# Side-chain changes in an antibody Fv directed at a phage-like protein

The target is a phage-like protein, or possibly one domain of it. Its binding site is built mainly from strands and an adjoining loop, with helical residues alongside.

Target sequence: MKAHVSSREYQDNGNKRIYTLTDGSVVIEYPNLPGKSRFNFFNHCGNTVHKNQQRVAMKQAVEHHKKQWKVKP

Starting antibody Fv: VH: EVQLVQSGAEVKKPGSSVKVSCKASGGTFSISEFSWVRQAPGQGLEWMGVIDLSSDFTNYAQKFQGRVTITADESTSTAYMELSSLRSEDTAVYYCARWQPDDDSDRAVLYWGQGTLVTVSS VL: NFMLTQPHSVSESPGKTVTISCTRSSGSIRTPSVQWYQQRPGSAPTTVIYDNNNRPSGVPDRFSGSIDSSSNSASLTISGLKTEDEADYYCQSKDVLELAEVFGGGTKLTVL

Predicted starting complex, target first:
Amino acid sequence: MKAHVSSREYQDNGNKRIYTLTDGSVVIEYPNLPGKSRFNFFNHCGNTVHKNQQRVAMKQAVEHHKKQWKVKP
Amino acid sequence: EVQLVQSGAEVKKPGSSVKVSCKASGGTFSISEFSWVRQAPGQGLEWMGVIDLSSDFTNYAQKFQGRVTITADESTSTAYMELSSLRSEDTAVYYCARWQPDDDSDRAVLYWGQGTLVTVSS
Amino acid sequence: NFMLTQPHSVSESPGKTVTISCTRSSGSIRTPSVQWYQQRPGSAPTTVIYDNNNRPSGVPDRFSGSIDSSSNSASLTISGLKTEDEADYYCQSKDVLELAEVFGGGTKLTVL
Repeated sequence: MKAHVSSREYQDNGNKRIYTLTDGSVVIEYPNLPGKSRFNFFNHCGNTVHKNQQRVAMKQAVEHHKKQWKVKP
Repeated sequence: EVQLVQSGAEVKKPGSSVKVSCKASGGTFSISEFSWVRQAPGQGLEWMGVIDLSSDFTNYAQKFQGRVTITADESTSTAYMELSSLRSEDTAVYYCARWQPDDDSDRAVLYWGQGTLVTVSS
Repeated sequence: NFMLTQPHSVSESPGKTVTISCTRSSGSIRTPSVQWYQQRPGSAPTTVIYDNNNRPSGVPDRFSGSIDSSSNSASLTISGLKTEDEADYYCQSKDVLELAEVFGGGTKLTVL
């Protein structure tokens, strides 16, 4: 039904976090940037996702992954 | 229909700058990405950089970092590429290319301008 | 960073079928997806395949694209070759990690 995070990579001393989802889409997080600048969303073609419903779903996948990662120390 | 019309050919001296325009029509300008790609005589396509209008983001190929500036003007639906400190090896055809998303899908198609010849000679 | 490698040239007779390969050096050929561009002499490139295997409106159905995960490559296949298909062909994919576009070196197709 929906994609989930299949891998993650940290760059720039943790200031750039890259999440690849199972459908080939990518979320890039800049944890030190506020609001809309914190997350960038790319579809499986590598184009920026502009539809809000899809951006919300991708962000939810990342947040779900963060909860599971913190449980697996 | 998506169309891209670029400014005309230019002849430039070494050390100067050139600014190429790319007027877009069709589709939705504000969600487009514009890439600039050049092609030296007899050579392949070389990516220079992108402006992503939906996220207000620009990025440049490392080779051109510091010499290239890509901008857009939404009120005129026009993208621009400026290359400074020109050398003879910058002689090329410069293309704008527009990623235009489909209304109902994640799929975008790249549409190409006609190209702008920039000749750098002393 | 990754590279896309194409054969420098291919040739085939009118009416026959040709396949042009595009091999990705690192990471998966599957993501981000692959595009193919045709450039006739003296002209701008035009898109013949996007998102691996889709044709823009106006592109004949004798053009097709495919992905092979085992060889980590994409292929452009042109059947029923016509002399007008003589052109340079480029594959391209995005590198979302570097926020860049990567082009193959191009393949010159000669129709003999």

Structures and outcomes alike are computed rather than measured, so every effect on binding is a prediction. Numbering is sequential along each chain. Binder residues are labelled heavy or light, and residues with neither label belong to the target.

In the starting design, heavy E33 and heavy D52 hydrogen-bond to T48, while heavy D106 engages N43 and Q54. The light chain covers the loop from H44 to G46 and the hydrophobic strand residues I18, V26 and F42. Each variant is made from the running best and compared with it.

## 1. Light L97H

Light L97H, in CDR-L3, leaves predicted binding about the same and is not kept. Like leucine, histidine rests against I18 and preserves a backbone hydrogen bond to K16, suggesting that neither interaction specifically needs an aliphatic side chain.

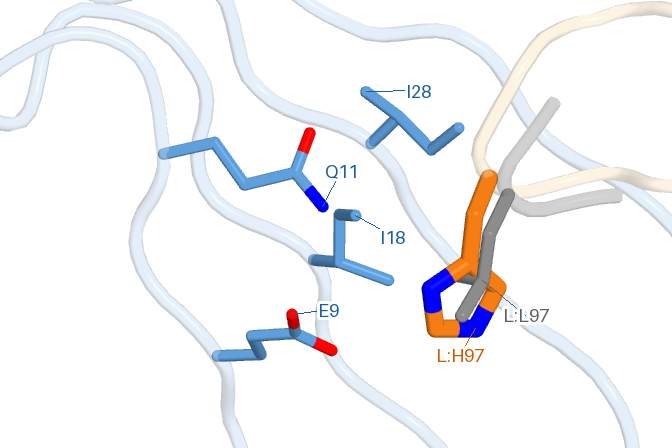
Light L97H is shown with the old side chain in gray, the new one in orange, and target E9, Q11, I18 and I28 in blue. Throughout, dashed lines are the polar contacts of just the one model drawn; the text counts only contacts that most of the models share.

## 2. Light K94R

Light K94R, also in CDR-L3, makes no appreciable difference to predicted binding, so lysine stays. Packing against G46 gives way to a hydrogen bond with its backbone. Elsewhere, CDR-H2 gains bonds to K36, S37 and N40 but loses one to T48, and light-chain packing on C45 diminishes. These shifts may offset one another.

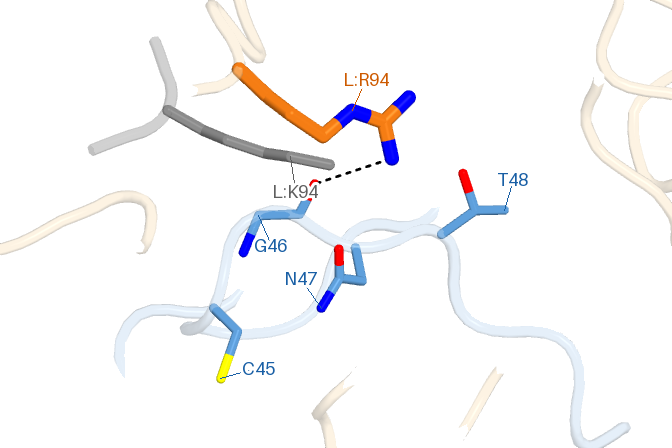
Light K94R is shown beside target C45, G46, N47 and T48.

## 3. Heavy D106H

The heavy D106H variant is predicted to bind more weakly and is set aside. This CDR-H3 aspartate makes a backbone hydrogen bond to N43 and another hydrogen bond to Q54. With histidine, the complex cannot be modelled reliably, so the new contacts are unknown. A preference for a small, acidic side chain is plausible but uncertain.

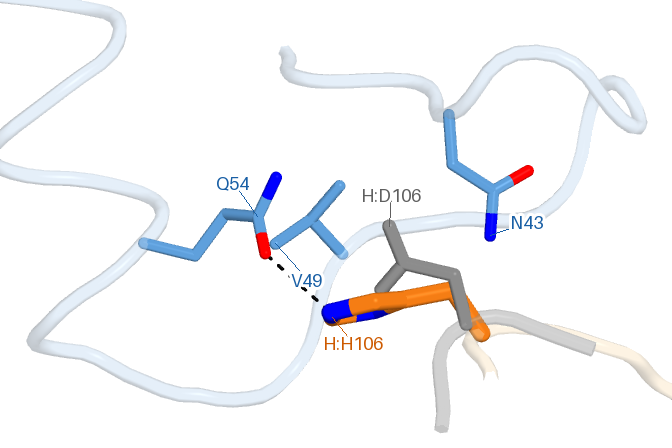
Heavy D106H appears with target N43, V49 and Q54.

## 4. Heavy S54L

Heavy S54L, in CDR-H2, gives a large predicted gain and becomes the running best. Serine only grazes T48, whereas leucine lies against H50 and R55. Although both are polar, the histidine ring and the arginine's methylene groups offer surfaces that a hydrophobic side chain can cover, which probably contributes to the gain.

The neighbours also engage: heavy S55 and heavy D56 form backbone hydrogen bonds to S37, and heavy D56 meets K36. These additions appear to outweigh the lost contacts of heavy I31 with H50, heavy D52 with T48 and light P32 with C45.

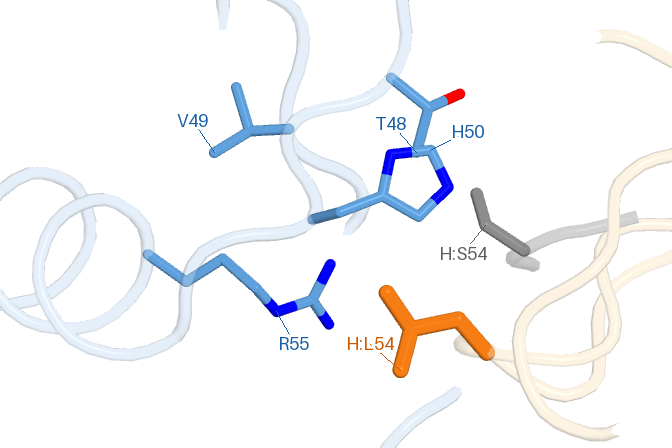
Heavy S54L is drawn among target T48, V49, H50 and R55.

## 5. Heavy D104W

Heavy D104W, in CDR-H3, brings a predicted loss and is dropped. Aspartate forms a salt bridge with K51, which tryptophan scarcely touches. The likely cost is a charge pair surrendered without useful packing in return.

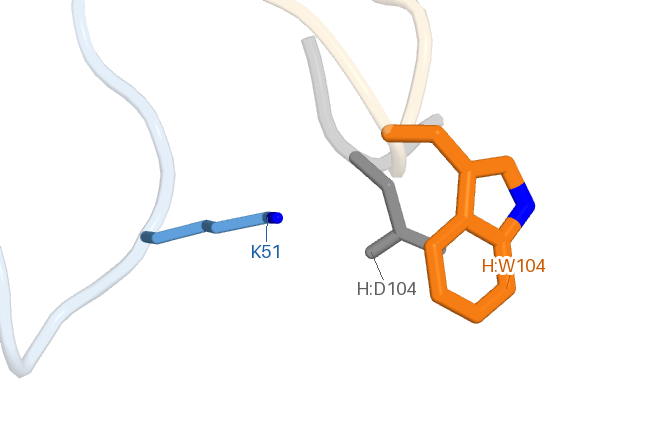
Heavy D104W is shown next to target K51.

## 6. Heavy D52F

With heavy D52F, the Fv is predicted to bind more tightly, and this CDR-H2 change joins heavy S54L in the running best. The aspartate has only marginal contact with T48 by this stage, while phenylalanine packs against F42. Exchanging an underused charge for an aromatic contact plausibly explains the gain.

Heavy I31 also recovers its contact with H50, and heavy E33 and heavy S55 gain hydrogen bonds to the T48 backbone and N40, respectively. Heavy D56 loses contact with K36, as does heavy D106 with H44.

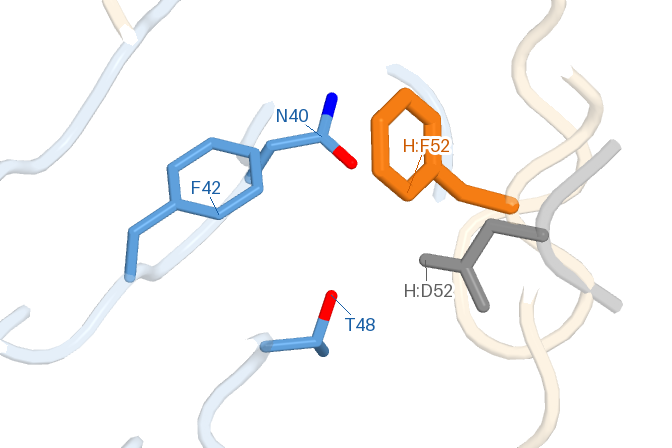
Heavy D52F appears with target N40, F42 and T48.

## 7. Heavy S55Q

A predicted loss follows heavy S55Q, so this CDR-H2 serine remains. The backbone bonds to S37 survive, but glutamine merely rests against N40, where serine forms a hydrogen bond. Heavy D56 regains K36, while heavy D106 loses a backbone bond to N47. Glutamine may be too long to place its polar group where the hydroxyl sits.

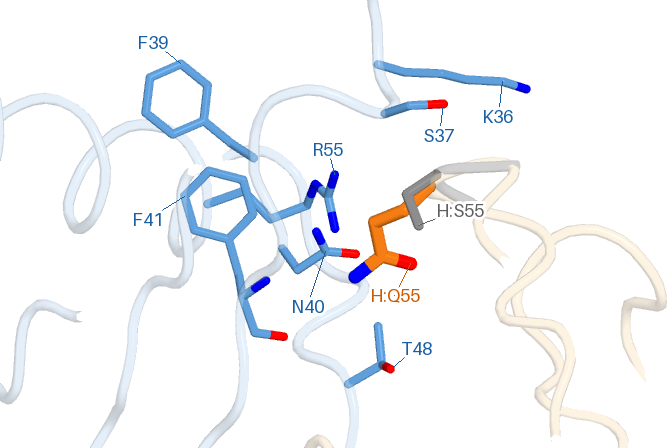
Heavy S55Q is shown with nearby target residues, including K36, S37 and N40.

## 8. Light V96Y

The light V96Y variant is predicted to bind far more weakly and is discarded. At this CDR-L3 position, valine and tyrosine both contact V26, F42 and G46, so the partners alone do not explain the loss. One possibility is that the space suits a compact hydrophobic group and accommodates a phenol ring only with strain.

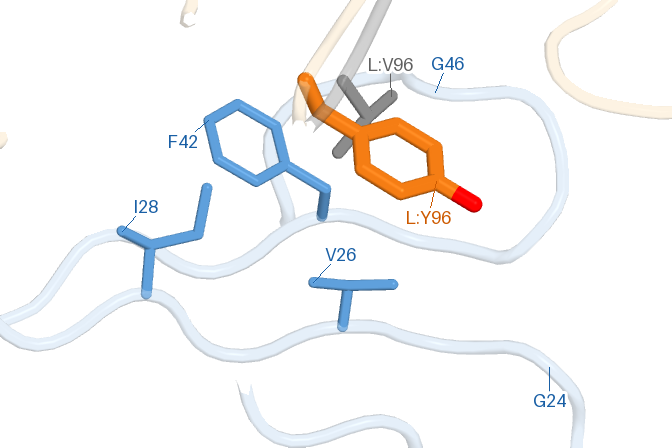
Light V96Y is drawn with target G24, V26, I28, F42 and G46.

## 9. Heavy F52V

Heavy F52V produces a predicted loss, and phenylalanine is retained. Valine gives up the F42 contact and only brushes N40 and T48, while heavy D106 loses its backbone bond to N47. Since neither aspartate nor valine packs against F42, this position seems to need reach, and perhaps aromaticity, as well as hydrophobicity.

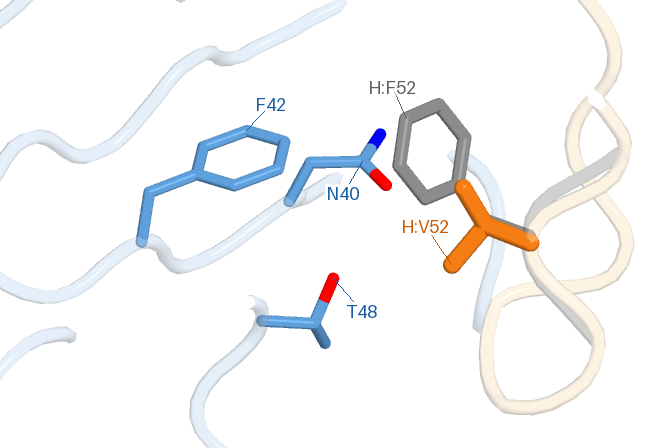
Heavy F52V is shown beside target N40, F42 and T48.

## 10. Light E98Q

Predicted binding is essentially unchanged by light E98Q, which is not carried forward. In this comparison, both CDR-L3 side chains make only glancing contact with Q11 and K16, which may be why removing the charge matters little.

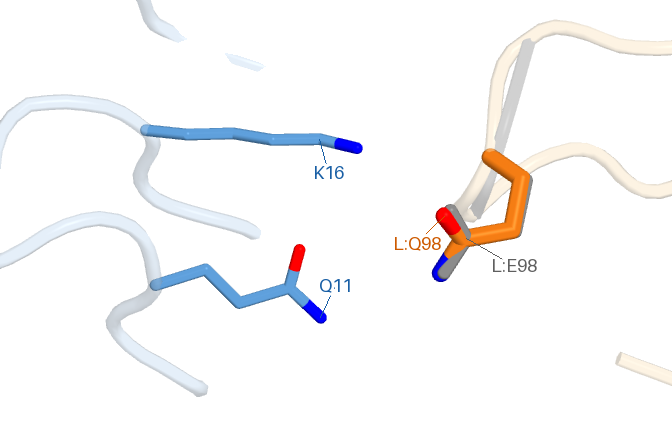
Light E98Q appears with target Q11 and K16.

## 11. Heavy D103N

Heavy D103N, in CDR-H3, is predicted to be neutral, and the running best stands. Aspartate and asparagine both sit at the fringe of H50 and K51. Unlike the charge on neighbouring heavy D104, this one forms no salt bridge and appears dispensable.

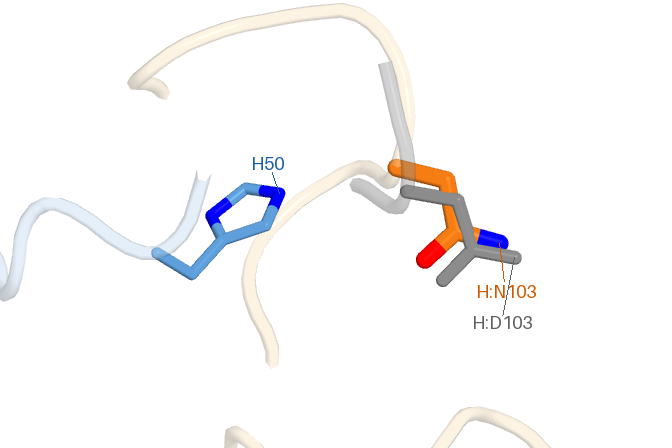
Heavy D103N is shown near target H50.

## 12. Heavy I31R

The heavy I31R variant is predicted to bind about as tightly as the running best and is not adopted. Arginine preserves this CDR-H1 position's packing on H50, although heavy E33 loses its bond to the T48 backbone. The H50 contact seems to tolerate quite different side chains here.

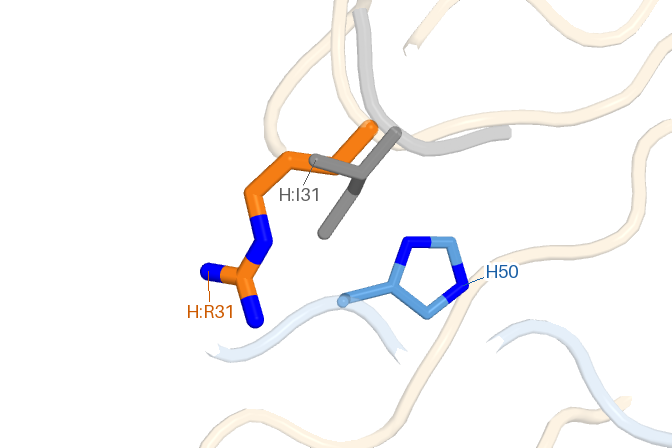
Heavy I31R is drawn beside target H50.

## 13. Light V96K

Light V96K leads to a predicted loss, leaving valine in place. Lysine still touches V26 and adds a hydrogen bond to the G24 backbone, but it no longer covers F42 or G46. Together with the tyrosine variant, this suggests that the patch favors a small, nonpolar side chain.

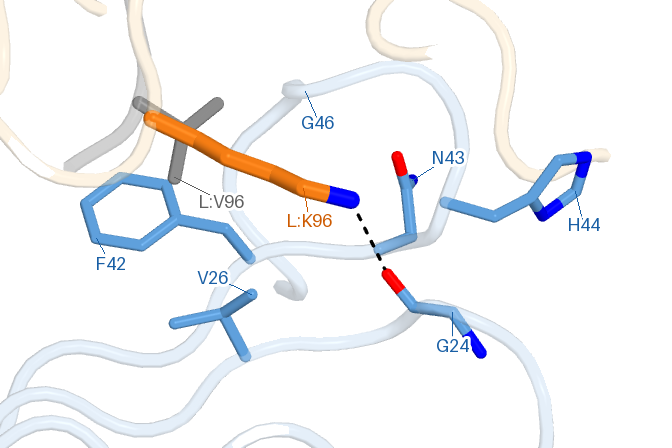
Light V96K is shown with target residues including G24, V26, F42 and G46.

## 14. Heavy S55M

With heavy S55M, the Fv is predicted to bind more weakly, and the change is dropped. Methionine keeps the backbone bonds to S37 and lies against N40 and T48, but loses the hydrogen bond to N40. Added packing of heavy D56 on K36 and heavy D106 on H44 does not compensate. Both replacements of this serine are longer and lose the same bond, which points to the value of a small hydroxyl-bearing residue.

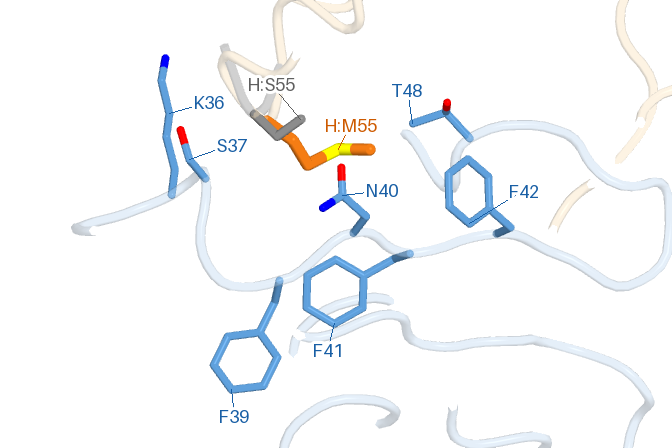
Heavy S55M appears among target residues including S37, N40 and T48.

## 15. Heavy E33D

Heavy E33D, in CDR-H1, yields a predicted gain and enters the running best. Glutamate bonds to both the side chain and backbone of T48, whereas aspartate keeps only the side-chain bond. Elsewhere, heavy D106 packs against and hydrogen-bonds to H44, light L99 reaches N40, and light K94 loses a bond to the G46 backbone. The shorter acid may let the surrounding loops settle more favorably, since its own contacts do not account for the gain.

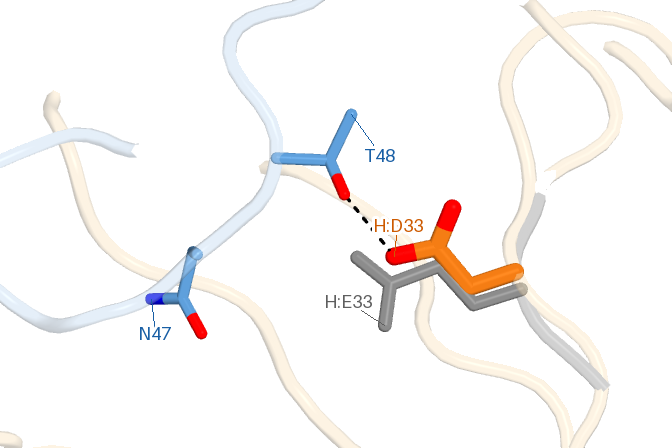
Heavy E33D is shown with target N47 and T48.

## 16. Heavy D33Y

Heavy D33Y results in a predicted loss, so aspartate stays. Tyrosine replaces the hydrogen bond to T48 with packing and bonds to N47 instead. Heavy F52 gains contact with T48 and light K94 recovers its G46 bond, but light L99 leaves N40. The three residues compared here suggest a preference for a short side chain that can bond to T48.

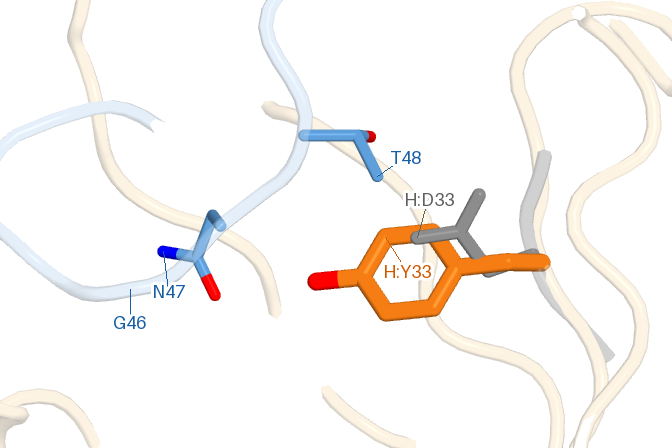
Heavy D33Y is drawn beside target G46, N47 and T48.

## 17. Light P32L

Light P32L, in CDR-L1, has little effect on predicted binding and is not kept. Proline rests on G46, while leucine finds no consistent partner. Neighbouring light S33 trades its backbone hydrogen bond with C45 for packing. The proline contact therefore seems to contribute little.

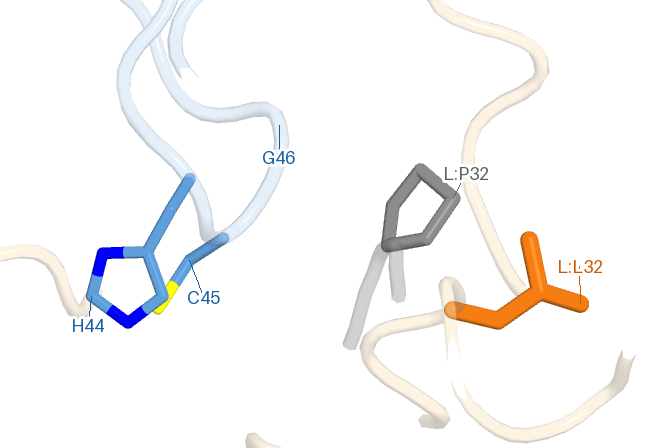
Light P32L appears with target H44, C45 and G46.

## The final design and the target's preferences

The best design overall combines heavy S54L, heavy D52F and heavy E33D with the original light chain. It is predicted to bind far more tightly than the start, and its interface is modelled with confidence.

Final sequence: VH: EVQLVQSGAEVKKPGSSVKVSCKASGGTFSISDFSWVRQAPGQGLEWMGVIFLLSDFTNYAQKFQGRVTITADESTSTAYMELSSLRSEDTAVYYCARWQPDDDSDRAVLYWGQGTLVTVSS VL: NFMLTQPHSVSESPGKTVTISCTRSSGSIRTPSVQWYQQRPGSAPTTVIYDNNNRPSGVPDRFSGSIDSSSNSASLTISGLKTEDEADYYCQSKDVLELAEVFGGGTKLTVL

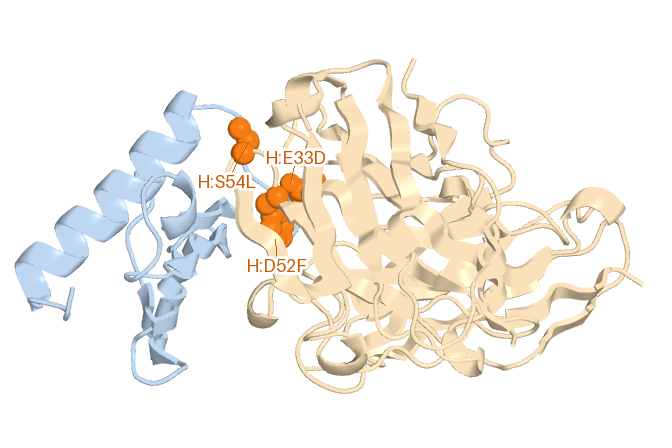
The whole final complex is shown with the target in pale blue, the binder in pale orange and the side chains that differ from the start as orange spheres.

The predictions favor hydrophobic side chains sized to their sites: leucine at heavy 54 against H50 and R55, phenylalanine at heavy 52 against F42, and compact valine at light 96 against V26, F42 and G46. Heavy F57 and light L99 extend this packing toward Y30, although neither is varied.

Around this packing, the predictions favor short polar residues: aspartate at heavy 33 for T48, serine at heavy 55 for N40 and, less certainly, aspartate at heavy 106 along the loop from N43 to N47. Aspartate also fares better than tryptophan at heavy 104, though its K51 salt bridge is not among the final contacts.

Heavy 31 and 103 and light 32, 94, 97 and 98 each tolerate the one change tried, without predicted benefit. The changes to avoid are those that enlarge light 96 or heavy 55, shrink heavy 52, or put rings in place of the aspartates at heavy 33, 104 and 106.